# Fitting a nanobody to a bacterial toxin

The toxin surface covered by this nanobody combined strands rich in nonpolar side chains with neighboring helices and a scattering of charged groups. All structures and binding outcomes described here were computed, not measured.

The target was this bacterial toxin sequence: MKFEWDEAKNSVLKKTRNVCFEDVLVAMSEDRLLDVVPHHNQERYAHQKLFIVKIRAYVYYVPFVEDDEKIFLKNIIPSRKYQKYYTQEKSNG

The starting nanobody was: QVQLVESGGGLVQPGGSLRLSCAASGFASSFMPRNWYRQVPGQGLEWVTSINFMGKEKYADSVKGRFTVSRDNPKSTVSLQMNSLKPEDTGVYYCMAKGSLPPGYEHWGQGTQVTVSS

Modelled complex:
């Protein structure tokens, strides 16, 4: 199983959000994959799923598509929903 | 719904080998970390080994060098190769996958018996 992404998109993410797709791989390797869910907009983004990952102090969702050989990462987006959930769960637990 | 099924347990002599399997089904089950625990007679539940989606392995000191965990992500299956088995390895072996909704939720299999005896 290989991970792939658009390197131009990766460069934009580094510049604008201070995250990159390599950070997603590190997070997954370090047991910070919190969930995998279907994309919330199936009409526009059918066949996409979301990794929910924690990178440093913040939680992101990462749209991806997959086939038998590879996982293609599309974006890294801050998740207010899972950020609140994770923070609340950690405080209570 | 995520479901886990263990298999491969049995009776084996000391020094022998067994290979356990944990097959998972359900949405996104192939991405979940897998853990092996065992219930040894007269003792509590003991963590044995884990492997995450990226293949990072961890082992309890009591099994290092004797047990090897591996995963086949396309098949959503994790295997536990147990070599140089000892009577103290006797117990019920459980596969567990930790889900993220809610964080910390644990999916457990029904277990498979391993008996190491002359």
């Amino acid at each position: 199983m290989k991970f792939e992404w658009d390197e131009a998109k990766n460069s934009v993410l580094k510049k604008t959000r201070n995250v990159c797709f390599e950070d997603v791989l590190v997070a997954m390797s370090e047991d910070r994959l919190l969930d995998v869910v279907p994309h919330h907009n199936q009409e526009r983004y059918a066949h996409q799923k979301l990794f929910i990952v924690k990178i440093r102090a913040y939680v992101y969702y990462v749209p991806f598509v997959e086939d038998d050989e590879k996982i293609f990462l599309k974006n890294i987006i801050p998740s207010r929903k899972y950020q609140k959930y994770y923070t609340q769960e950690k405080s209570n637990g | 719904q995520v479901q886990l099924v263990e298999s491969g347990g049995g009776l084996v002599q000391p020094g022998g080998s067994l290979r356990l399997s944990c097959a998972a089904s359900g949405f996104a089950s192939s991405f979940m970390p897998r853990n092996w625990y065992r219930q040894v007679p007269g003792q509590g539940l003991e963590w044995v080994t884990s492997i995450n989606f990226m293949g990072k392995e961890k082992y309890a000191d009591s099994v290092k060098g004797r047990f090897t965990v591996s995963r086949d992500n396309p098949k959503s299956t994790v295997s536990l190769q147990m070599n140089s088995l000892k009577p103290e390895d006797t117990g019920v072996y459980y596969c567990m996958a930790k889900g993220s909704l809610p964080p910390g939720y644990e999916h457990w299999g029904q277990g498979t018996q391993v008996t190491v005896s002359s």

Residues are numbered sequentially along each chain, rather than by an antibody convention. The binder engaged the toxin through its three binding loops. In CDR1, Phe27, Ala28 and Phe31 lay against the target's strands. In CDR2, Phe53 and Met54 packed around target Phe3 and Met28, while Asn52 and Lys58 made polar contacts. In CDR3, Ser100 and Pro103 touched target Asp35 and Tyr85, respectively.

Each variant carried replacements in the binder and was compared with the baseline, the best design up to that point.

## Variant 1

Changing phenylalanine 31 to leucine and lysine 56 to leucine (CDR2) was predicted to be strongly deleterious. Leu31 kept target Val36 and Phe64 but no longer reached Phe51, suggesting that it underfilled this aromatic patch. Position 56 only grazed the target either way.

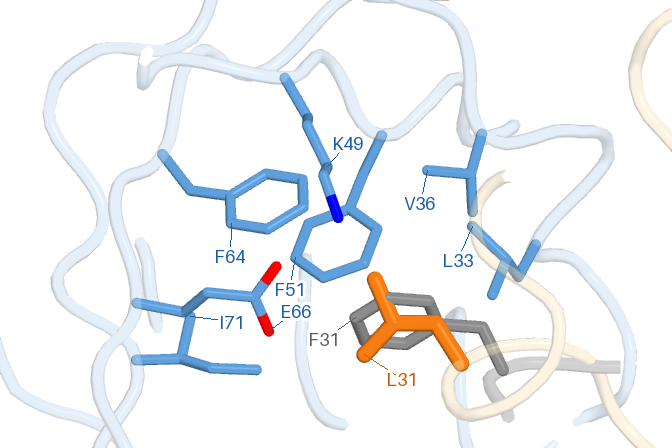
Phenylalanine 31 to leucine near target Val36, Phe51 and Phe64, with the old side chain gray, the new one orange and target residues blue. Here and below, any dashes link polar atoms that lie close in one sampled model; the text goes by what most predictions agree on, which may be fewer bonds.

## Variant 2

With phenylalanine 27 to tryptophan and glycine 99 to glutamate (CDR3), the design was predicted to bind worse. The larger ring retained target Pro38 and Lys49 but lost Val37. Glu99 found no steady partner, and its charge may have been unwelcome near target Asp35.

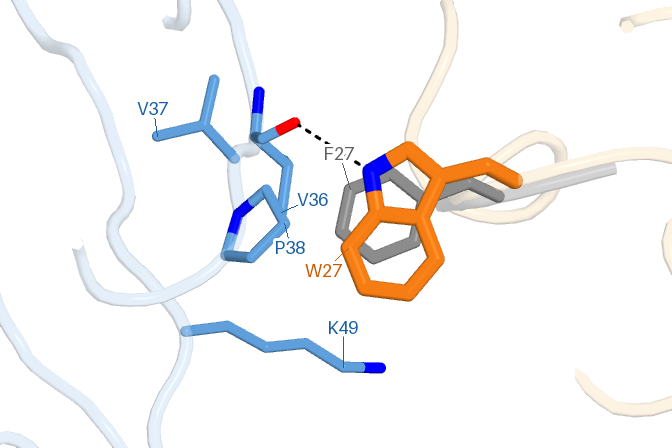
Phenylalanine 27 to tryptophan beside target Val37, Pro38 and Lys49.

## Variant 3

Phenylalanine 53 to tryptophan, paired with glycine 99 to lysine, came out far behind in the prediction. Trp53 kept the packing on target Phe3, Met28 and Ile71, and Lys99 gained a salt bridge to target Asp35. These contacts did not explain the setback.

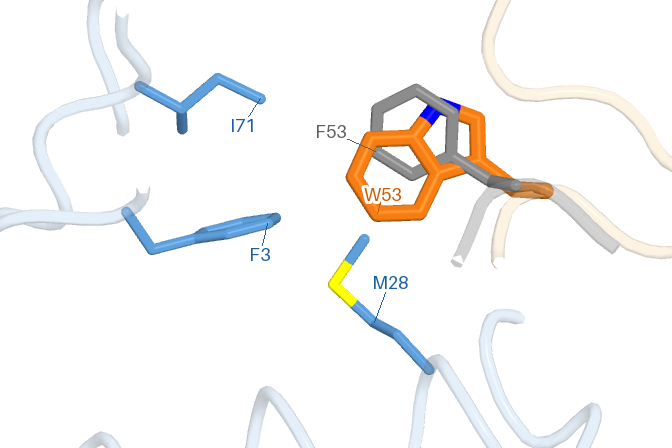
Phenylalanine 53 to tryptophan beside target Phe3, Met28 and Ile71.

## Variant 4

Changing glycine 99 to phenylalanine and proline 102 to tyrosine, both in CDR3, was predicted to be beneficial. Neither original residue had held a steady contact. Phe99 now lay along target Leu33 through Val36, while Tyr102 packed on target Glu89 and hydrogen-bonded to it through the backbone. Binder Leu101 also gained a backbone hydrogen bond with target Leu34. Covering more of the strand probably helped, and both replacements entered the baseline.

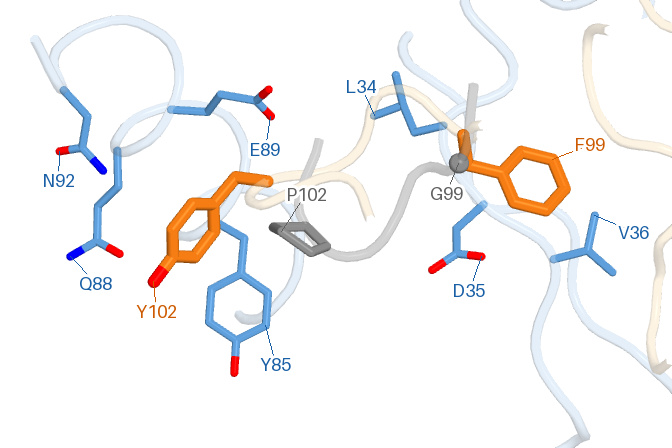
Glycine 99 to phenylalanine and proline 102 to tyrosine, with target Leu34, Asp35, Val36 and Glu89.

## Variant 5

The combination of phenylalanine 31 to serine and leucine 101 to valine was predicted to bind much worse. Serine gave up the packing on target Val36, Phe51 and Phe64, while valine traded the contacts with target Leu34, Tyr82 and Tyr85 for a backbone hydrogen bond to Asp35. The binder shifted and Phe27 lost its partners, as though an anchor had been removed.

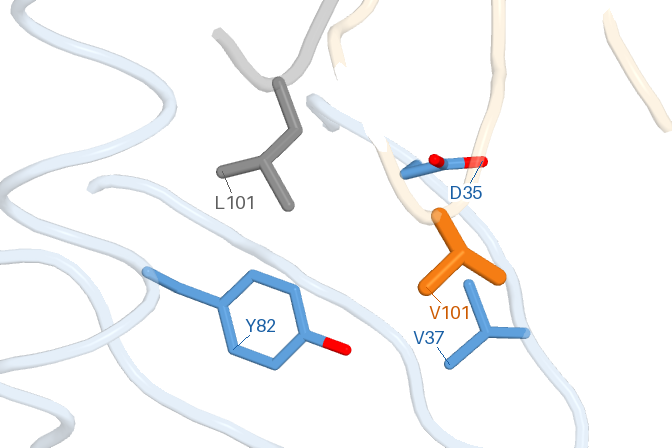
Leucine 101 to valine near target Asp35, Val37 and Tyr82, with the old binder laid onto the new pose.

## Variant 6

Phenylalanine 99 to histidine with leucine 101 to lysine came out behind in the prediction. The smaller, more polar His99 made no lasting contact with the target strand. Lys101 lay against target Tyr85 and Tyr86 but lost the backbone bond with Leu34.

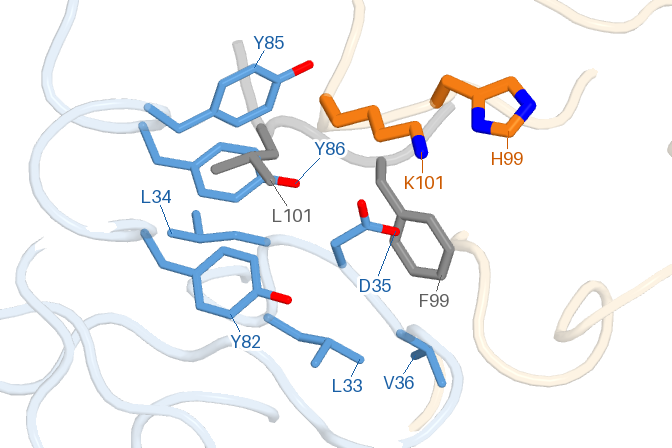
Leucine 101 to lysine and phenylalanine 99 to histidine, with target Leu34, Val36, Tyr85 and Tyr86.

## Variant 7

Changing phenylalanine 31 to valine and methionine 54 to asparagine was predicted to be highly deleterious. No reliable binding arrangement emerged, so the new contacts could not be read. Both original side chains had covered largely nonpolar surface, which smaller or polar substitutes would be expected to fill poorly.

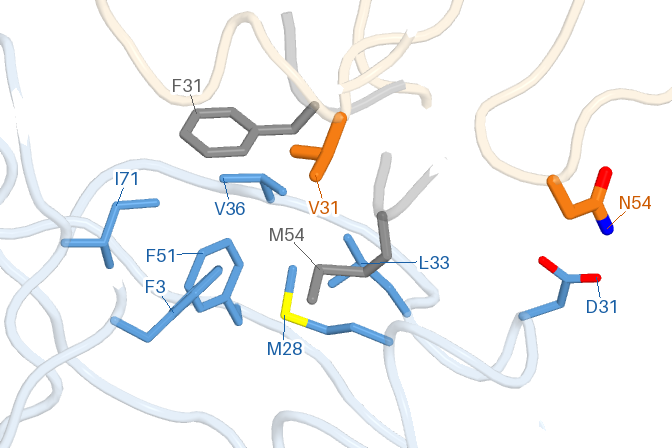
Phenylalanine 31 to valine and methionine 54 to asparagine, with target Phe3, Met28, Val36 and Phe51.

## Variant 8

Phenylalanine 31 to tyrosine, made alone, was predicted to bind better. The ring still packed on target Val36, Phe51 and Phe64, and the residue now hydrogen-bonded to target Lys49 and Glu66. Tyrosine apparently suited a nonpolar patch with a charged rim, its hydroxyl adding polar contacts without sacrificing the ring. This became the baseline.

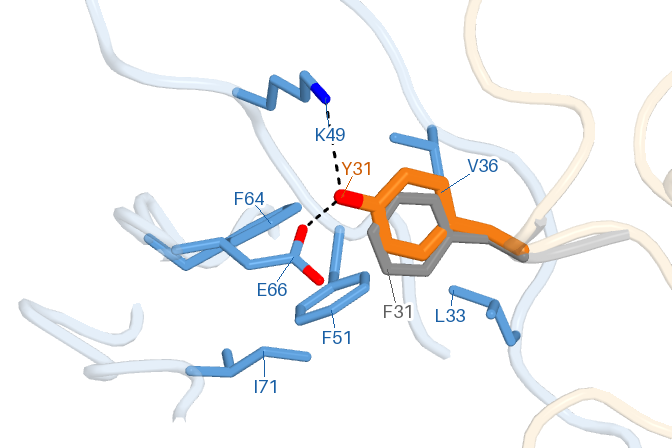
Phenylalanine 31 to tyrosine among target Val36, Lys49, Phe51, Phe64 and Glu66.

## Variant 9

Serine 100 to alanine together with tyrosine 102 to asparagine was predicted to be roughly neutral. Position 100 lost a backbone hydrogen bond with target Leu34, and position 102 stopped packing on target Tyr85. Neither contact seemed essential, and the baseline was retained.

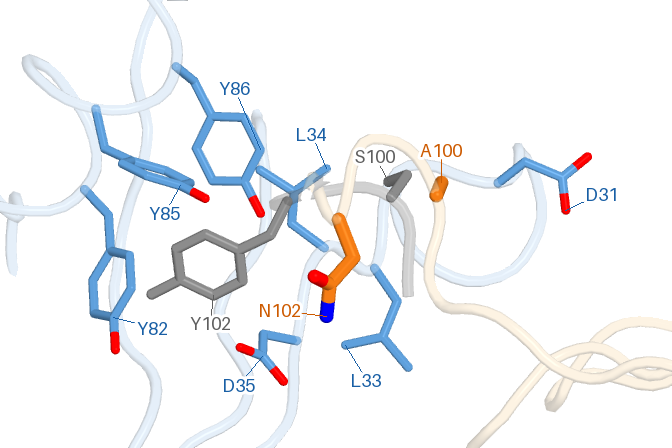
Tyrosine 102 to asparagine and serine 100 to alanine near target Leu34, Tyr85 and Tyr86.

## Variant 10

With phenylalanine 53 to glutamate and serine 100 to lysine, the design fell far behind in the prediction. Phe53 had occupied a hydrophobic patch of target Met1, Phe3, Met28, Leu33, Phe51 and Ile71. Glutamate kept only Leu33, and the binder moved. Lys100 added a hydrogen bond to the backbone of target Asp31, probably too little to offset a charge on such greasy surface.

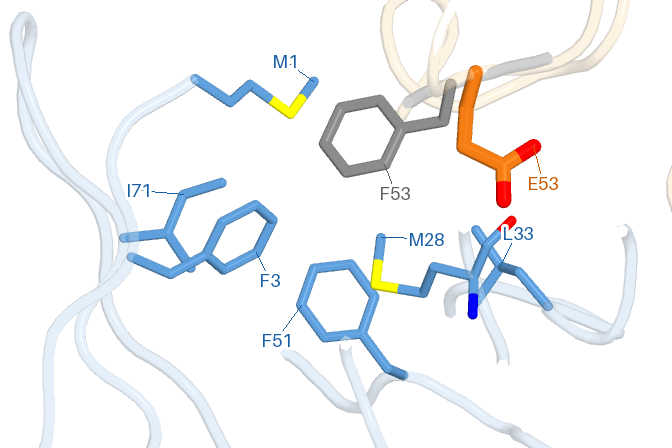
Phenylalanine 53 to glutamate beside target Phe3, Met28, Leu33, Phe51 and Ile71.

## Variant 11

Asparagine 52 to tyrosine plus phenylalanine 53 to asparagine was predicted to bind far worse. The complex could not be modelled with confidence. Asn52 had hydrogen-bonded to target Asp31 and the Ser29 backbone, so the pair plausibly disrupted polar and nonpolar anchoring at once.

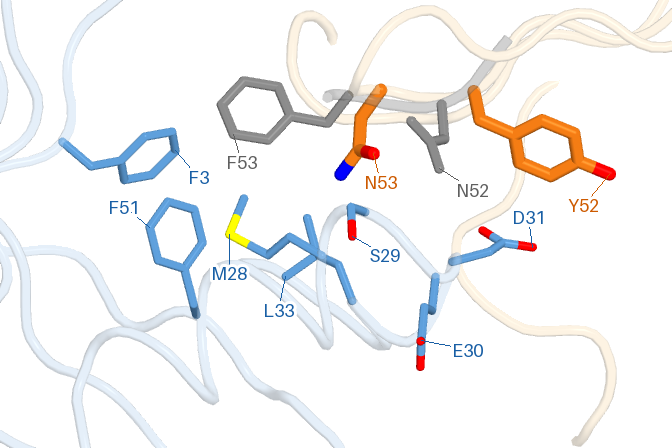
Phenylalanine 53 to asparagine and asparagine 52 to tyrosine, with target Phe3, Met28, Ser29 and Asp31.

## Variant 12

Changing phenylalanine 27 to aspartate and phenylalanine 99 to histidine was predicted to be strongly deleterious. Asp27 abandoned target Val37, Pro38 and Lys49, forming no salt bridge with the lysine. His99 exchanged broad packing for a hydrogen bond to target Asp35, apparently a poor trade.

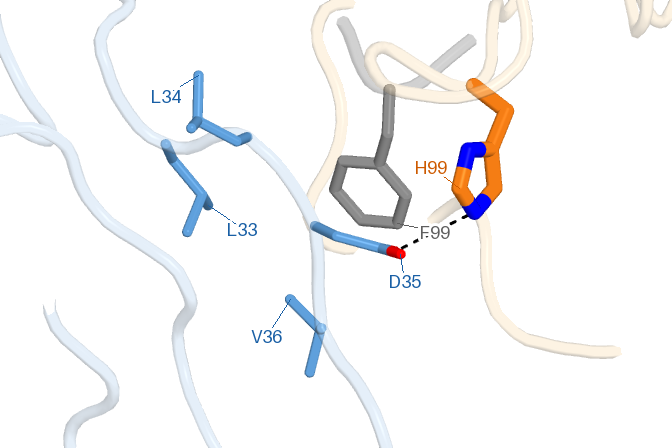
Phenylalanine 99 to histidine along target Leu33 through Val36.

## Variant 13

Asparagine 52 to phenylalanine with phenylalanine 99 to tyrosine came out far behind in the prediction. Phe52 rested on target Asp31 without asparagine's hydrogen bonds, and neighboring binder Phe53 lost target Phe3 and Met28. Tyr99 kept most of its position's packing, making position 52 the likelier cause.

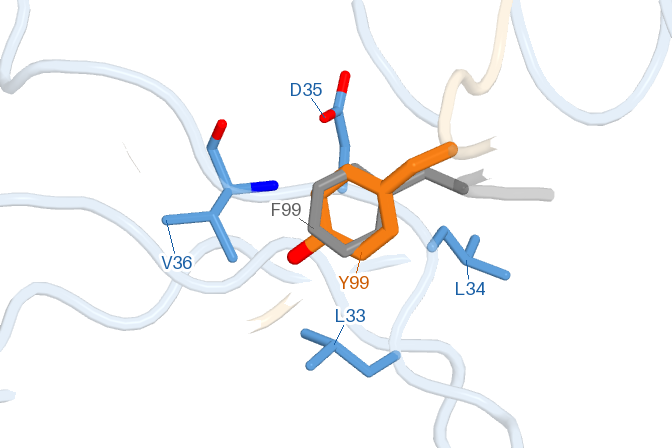
Phenylalanine 99 to tyrosine along target Leu33 through Val36.

## Variant 14

The pair phenylalanine 53 to tyrosine and methionine 54 to phenylalanine was predicted to bind much worse. Phe54 preserved the contacts with target Phe3, Met28 and Ser29, but Tyr53 lost target Met1, Leu33, Phe51 and Ile71. Unlike at position 31, the hydroxyl found no partner, although crowding by Phe54 may also have mattered.

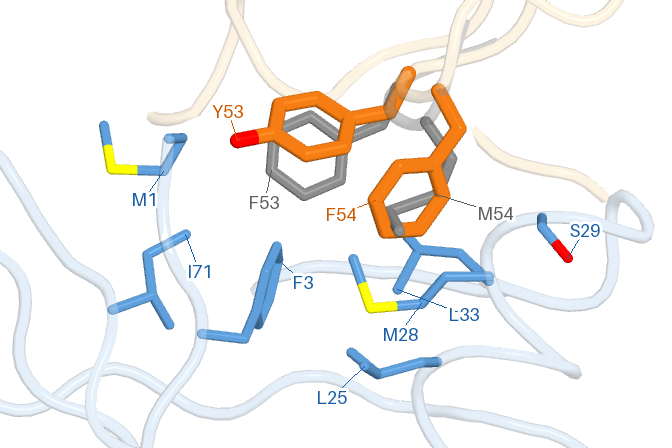
Phenylalanine 53 to tyrosine and methionine 54 to phenylalanine near target Phe3, Met28 and Ile71.

## Variant 15

Serine 100 to alanine with leucine 101 to glycine came out ahead in the prediction. Ala100 packed on target Leu34 instead of hydrogen-bonding to it. Gly101 shed leucine's packing but kept its backbone bond with Leu34, and binder Tyr102 gained a backbone bond with target Tyr86 and contact with Gln88. Glycine's flexibility may have let the loop settle, though its effect was not isolated. Both replacements joined the baseline.

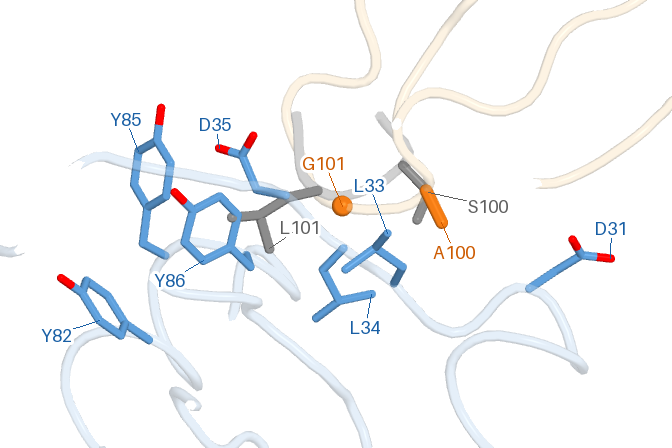
Leucine 101 to glycine and serine 100 to alanine near target Leu34, Tyr82 and Tyr86.

## Variant 16

Changing phenylalanine 53 to leucine and phenylalanine 99 to tyrosine was predicted to make little difference. Leu53 covered only target Met28 and Phe51 but remained hydrophobic, while Tyr99 preserved the packing along target Leu33 through Val36. Both appeared tolerable together, and the baseline stood.

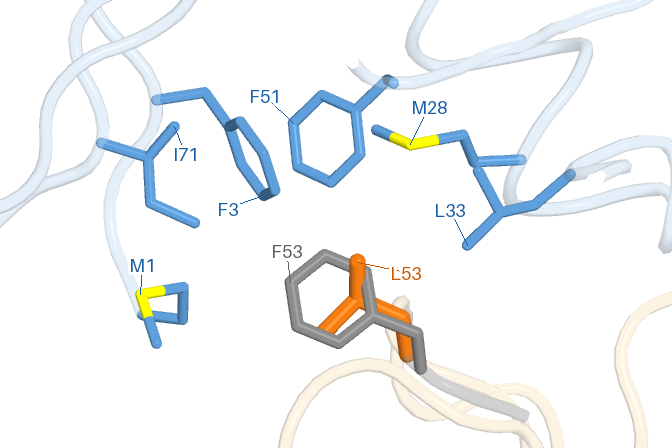
Phenylalanine 53 to leucine beside target Met28, Phe51 and Ile71.

## Variant 17

Tyrosine 31 to phenylalanine, combined with proline 103 to methionine, was predicted to be deleterious. The hydrogen bonds to target Lys49 and Glu66 disappeared, consistent with the hydroxyl's value in variant 8. Met103 packed on target Tyr85, which proline had only brushed, but binder Tyr102 lost that contact and its bond with target Tyr86.

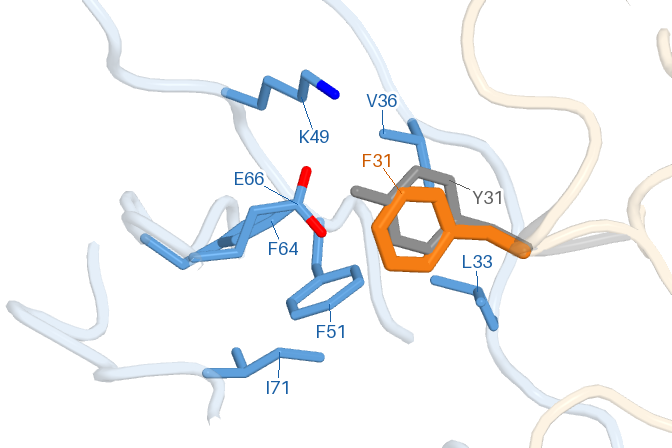
Tyrosine 31 to phenylalanine among target Lys49, Phe51, Phe64 and Glu66.

## Variant 18

With phenylalanine 27 to tryptophan and phenylalanine 99 to valine, the design was predicted to bind far worse. Trp27 kept its position's target partners, whereas Val99 merely skimmed target Leu34 and Asp35. Valine was probably too short to cover the strand.

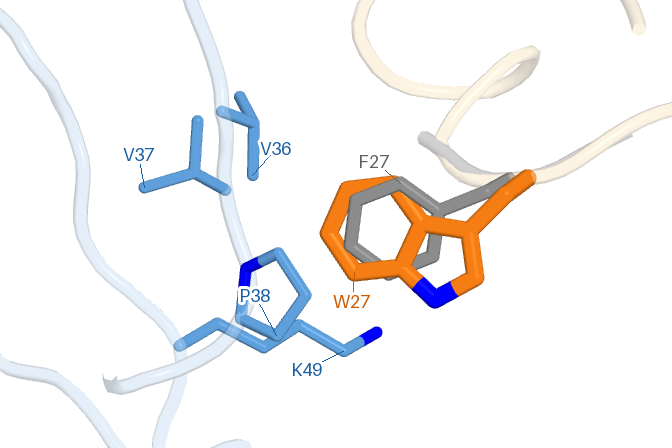
Phenylalanine 27 to tryptophan beside target Val36, Val37, Pro38 and Lys49.

## Variant 19

Alanine 28 to glycine with tyrosine 31 to asparagine finished far behind in the prediction. Both positions lost target Val36. Gly28 made a backbone hydrogen bond to target Lys49, and Asn31 left the aromatic patch for target Met1. As in variant 5, the binder shifted and Phe27 disengaged, again suggesting that the ring at 31 anchored CDR1.

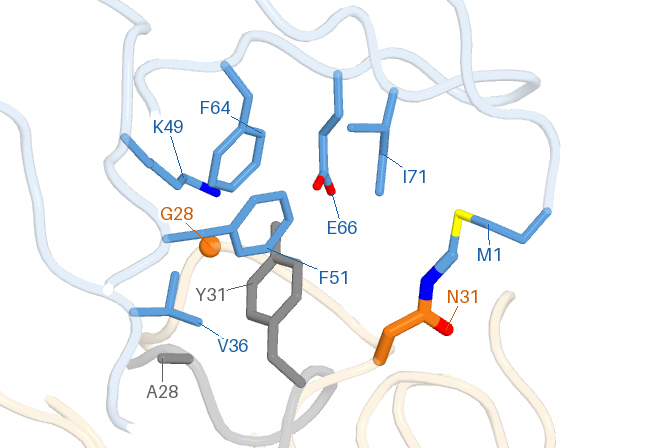
Tyrosine 31 to asparagine and alanine 28 to glycine near target Met1, Val36, Lys49 and Phe51.

## The resulting design

Variant 15 was the best overall, carrying Tyr31, Phe99, Ala100, Gly101 and Tyr102. Its interface was modelled with confidence, and it was predicted to bind far better than the starting nanobody.

Its sequence was: QVQLVESGGGLVQPGGSLRLSCAASGFASSYMPRNWYRQVPGQGLEWVTSINFMGKEKYADSVKGRFTVSRDNPKSTVSLQMNSLKPEDTGVYYCMAKFAGYPGYEHWGQGTQVTVSS

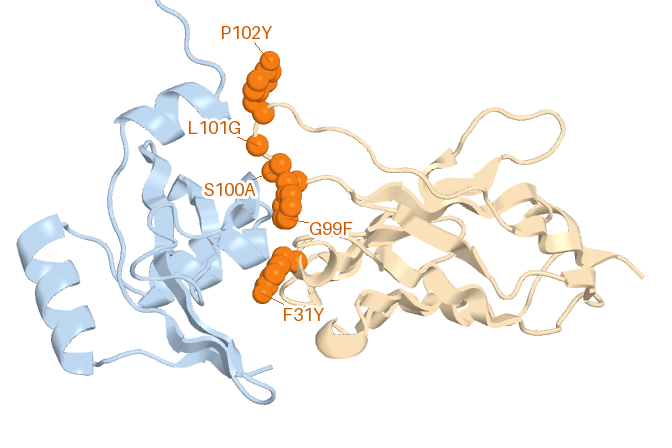
The final complex, with the target pale blue, the binder pale orange and side chains differing from the start shown as orange spheres.

## What the target asked of a binder

The predictions favored an aromatic ring at binder position 31, best of all tyrosine, covering target Val36, Phe51 and Phe64 while reaching Lys49 and Glu66. Position 53 called for a moderately sized hydrophobic side chain near target Met28 and Phe51, either phenylalanine or, in one pairing, leucine. Position 99 favored phenylalanine or tyrosine along target Leu33 through Val36.

Around these anchors, the best design kept Phe27 against target Val37 and Pro38, Met54 against Phe3 and Met28, and Asn52 hydrogen-bonded to Ser29 and Asp31. Small residues at binder positions 100 and 101 suited the approach to target Leu34, with Tyr102 resting on target Tyr85 and Tyr86.

Most replacements were tested in pairs, so individual blame remained uncertain. Still, the predictions argued against nonaromatic residues at 31, large rings at 52, polar groups or tryptophan at 53, and histidine, valine or charges at 99. They favored polar contacts added to hydrophobic packing over those gained at its expense.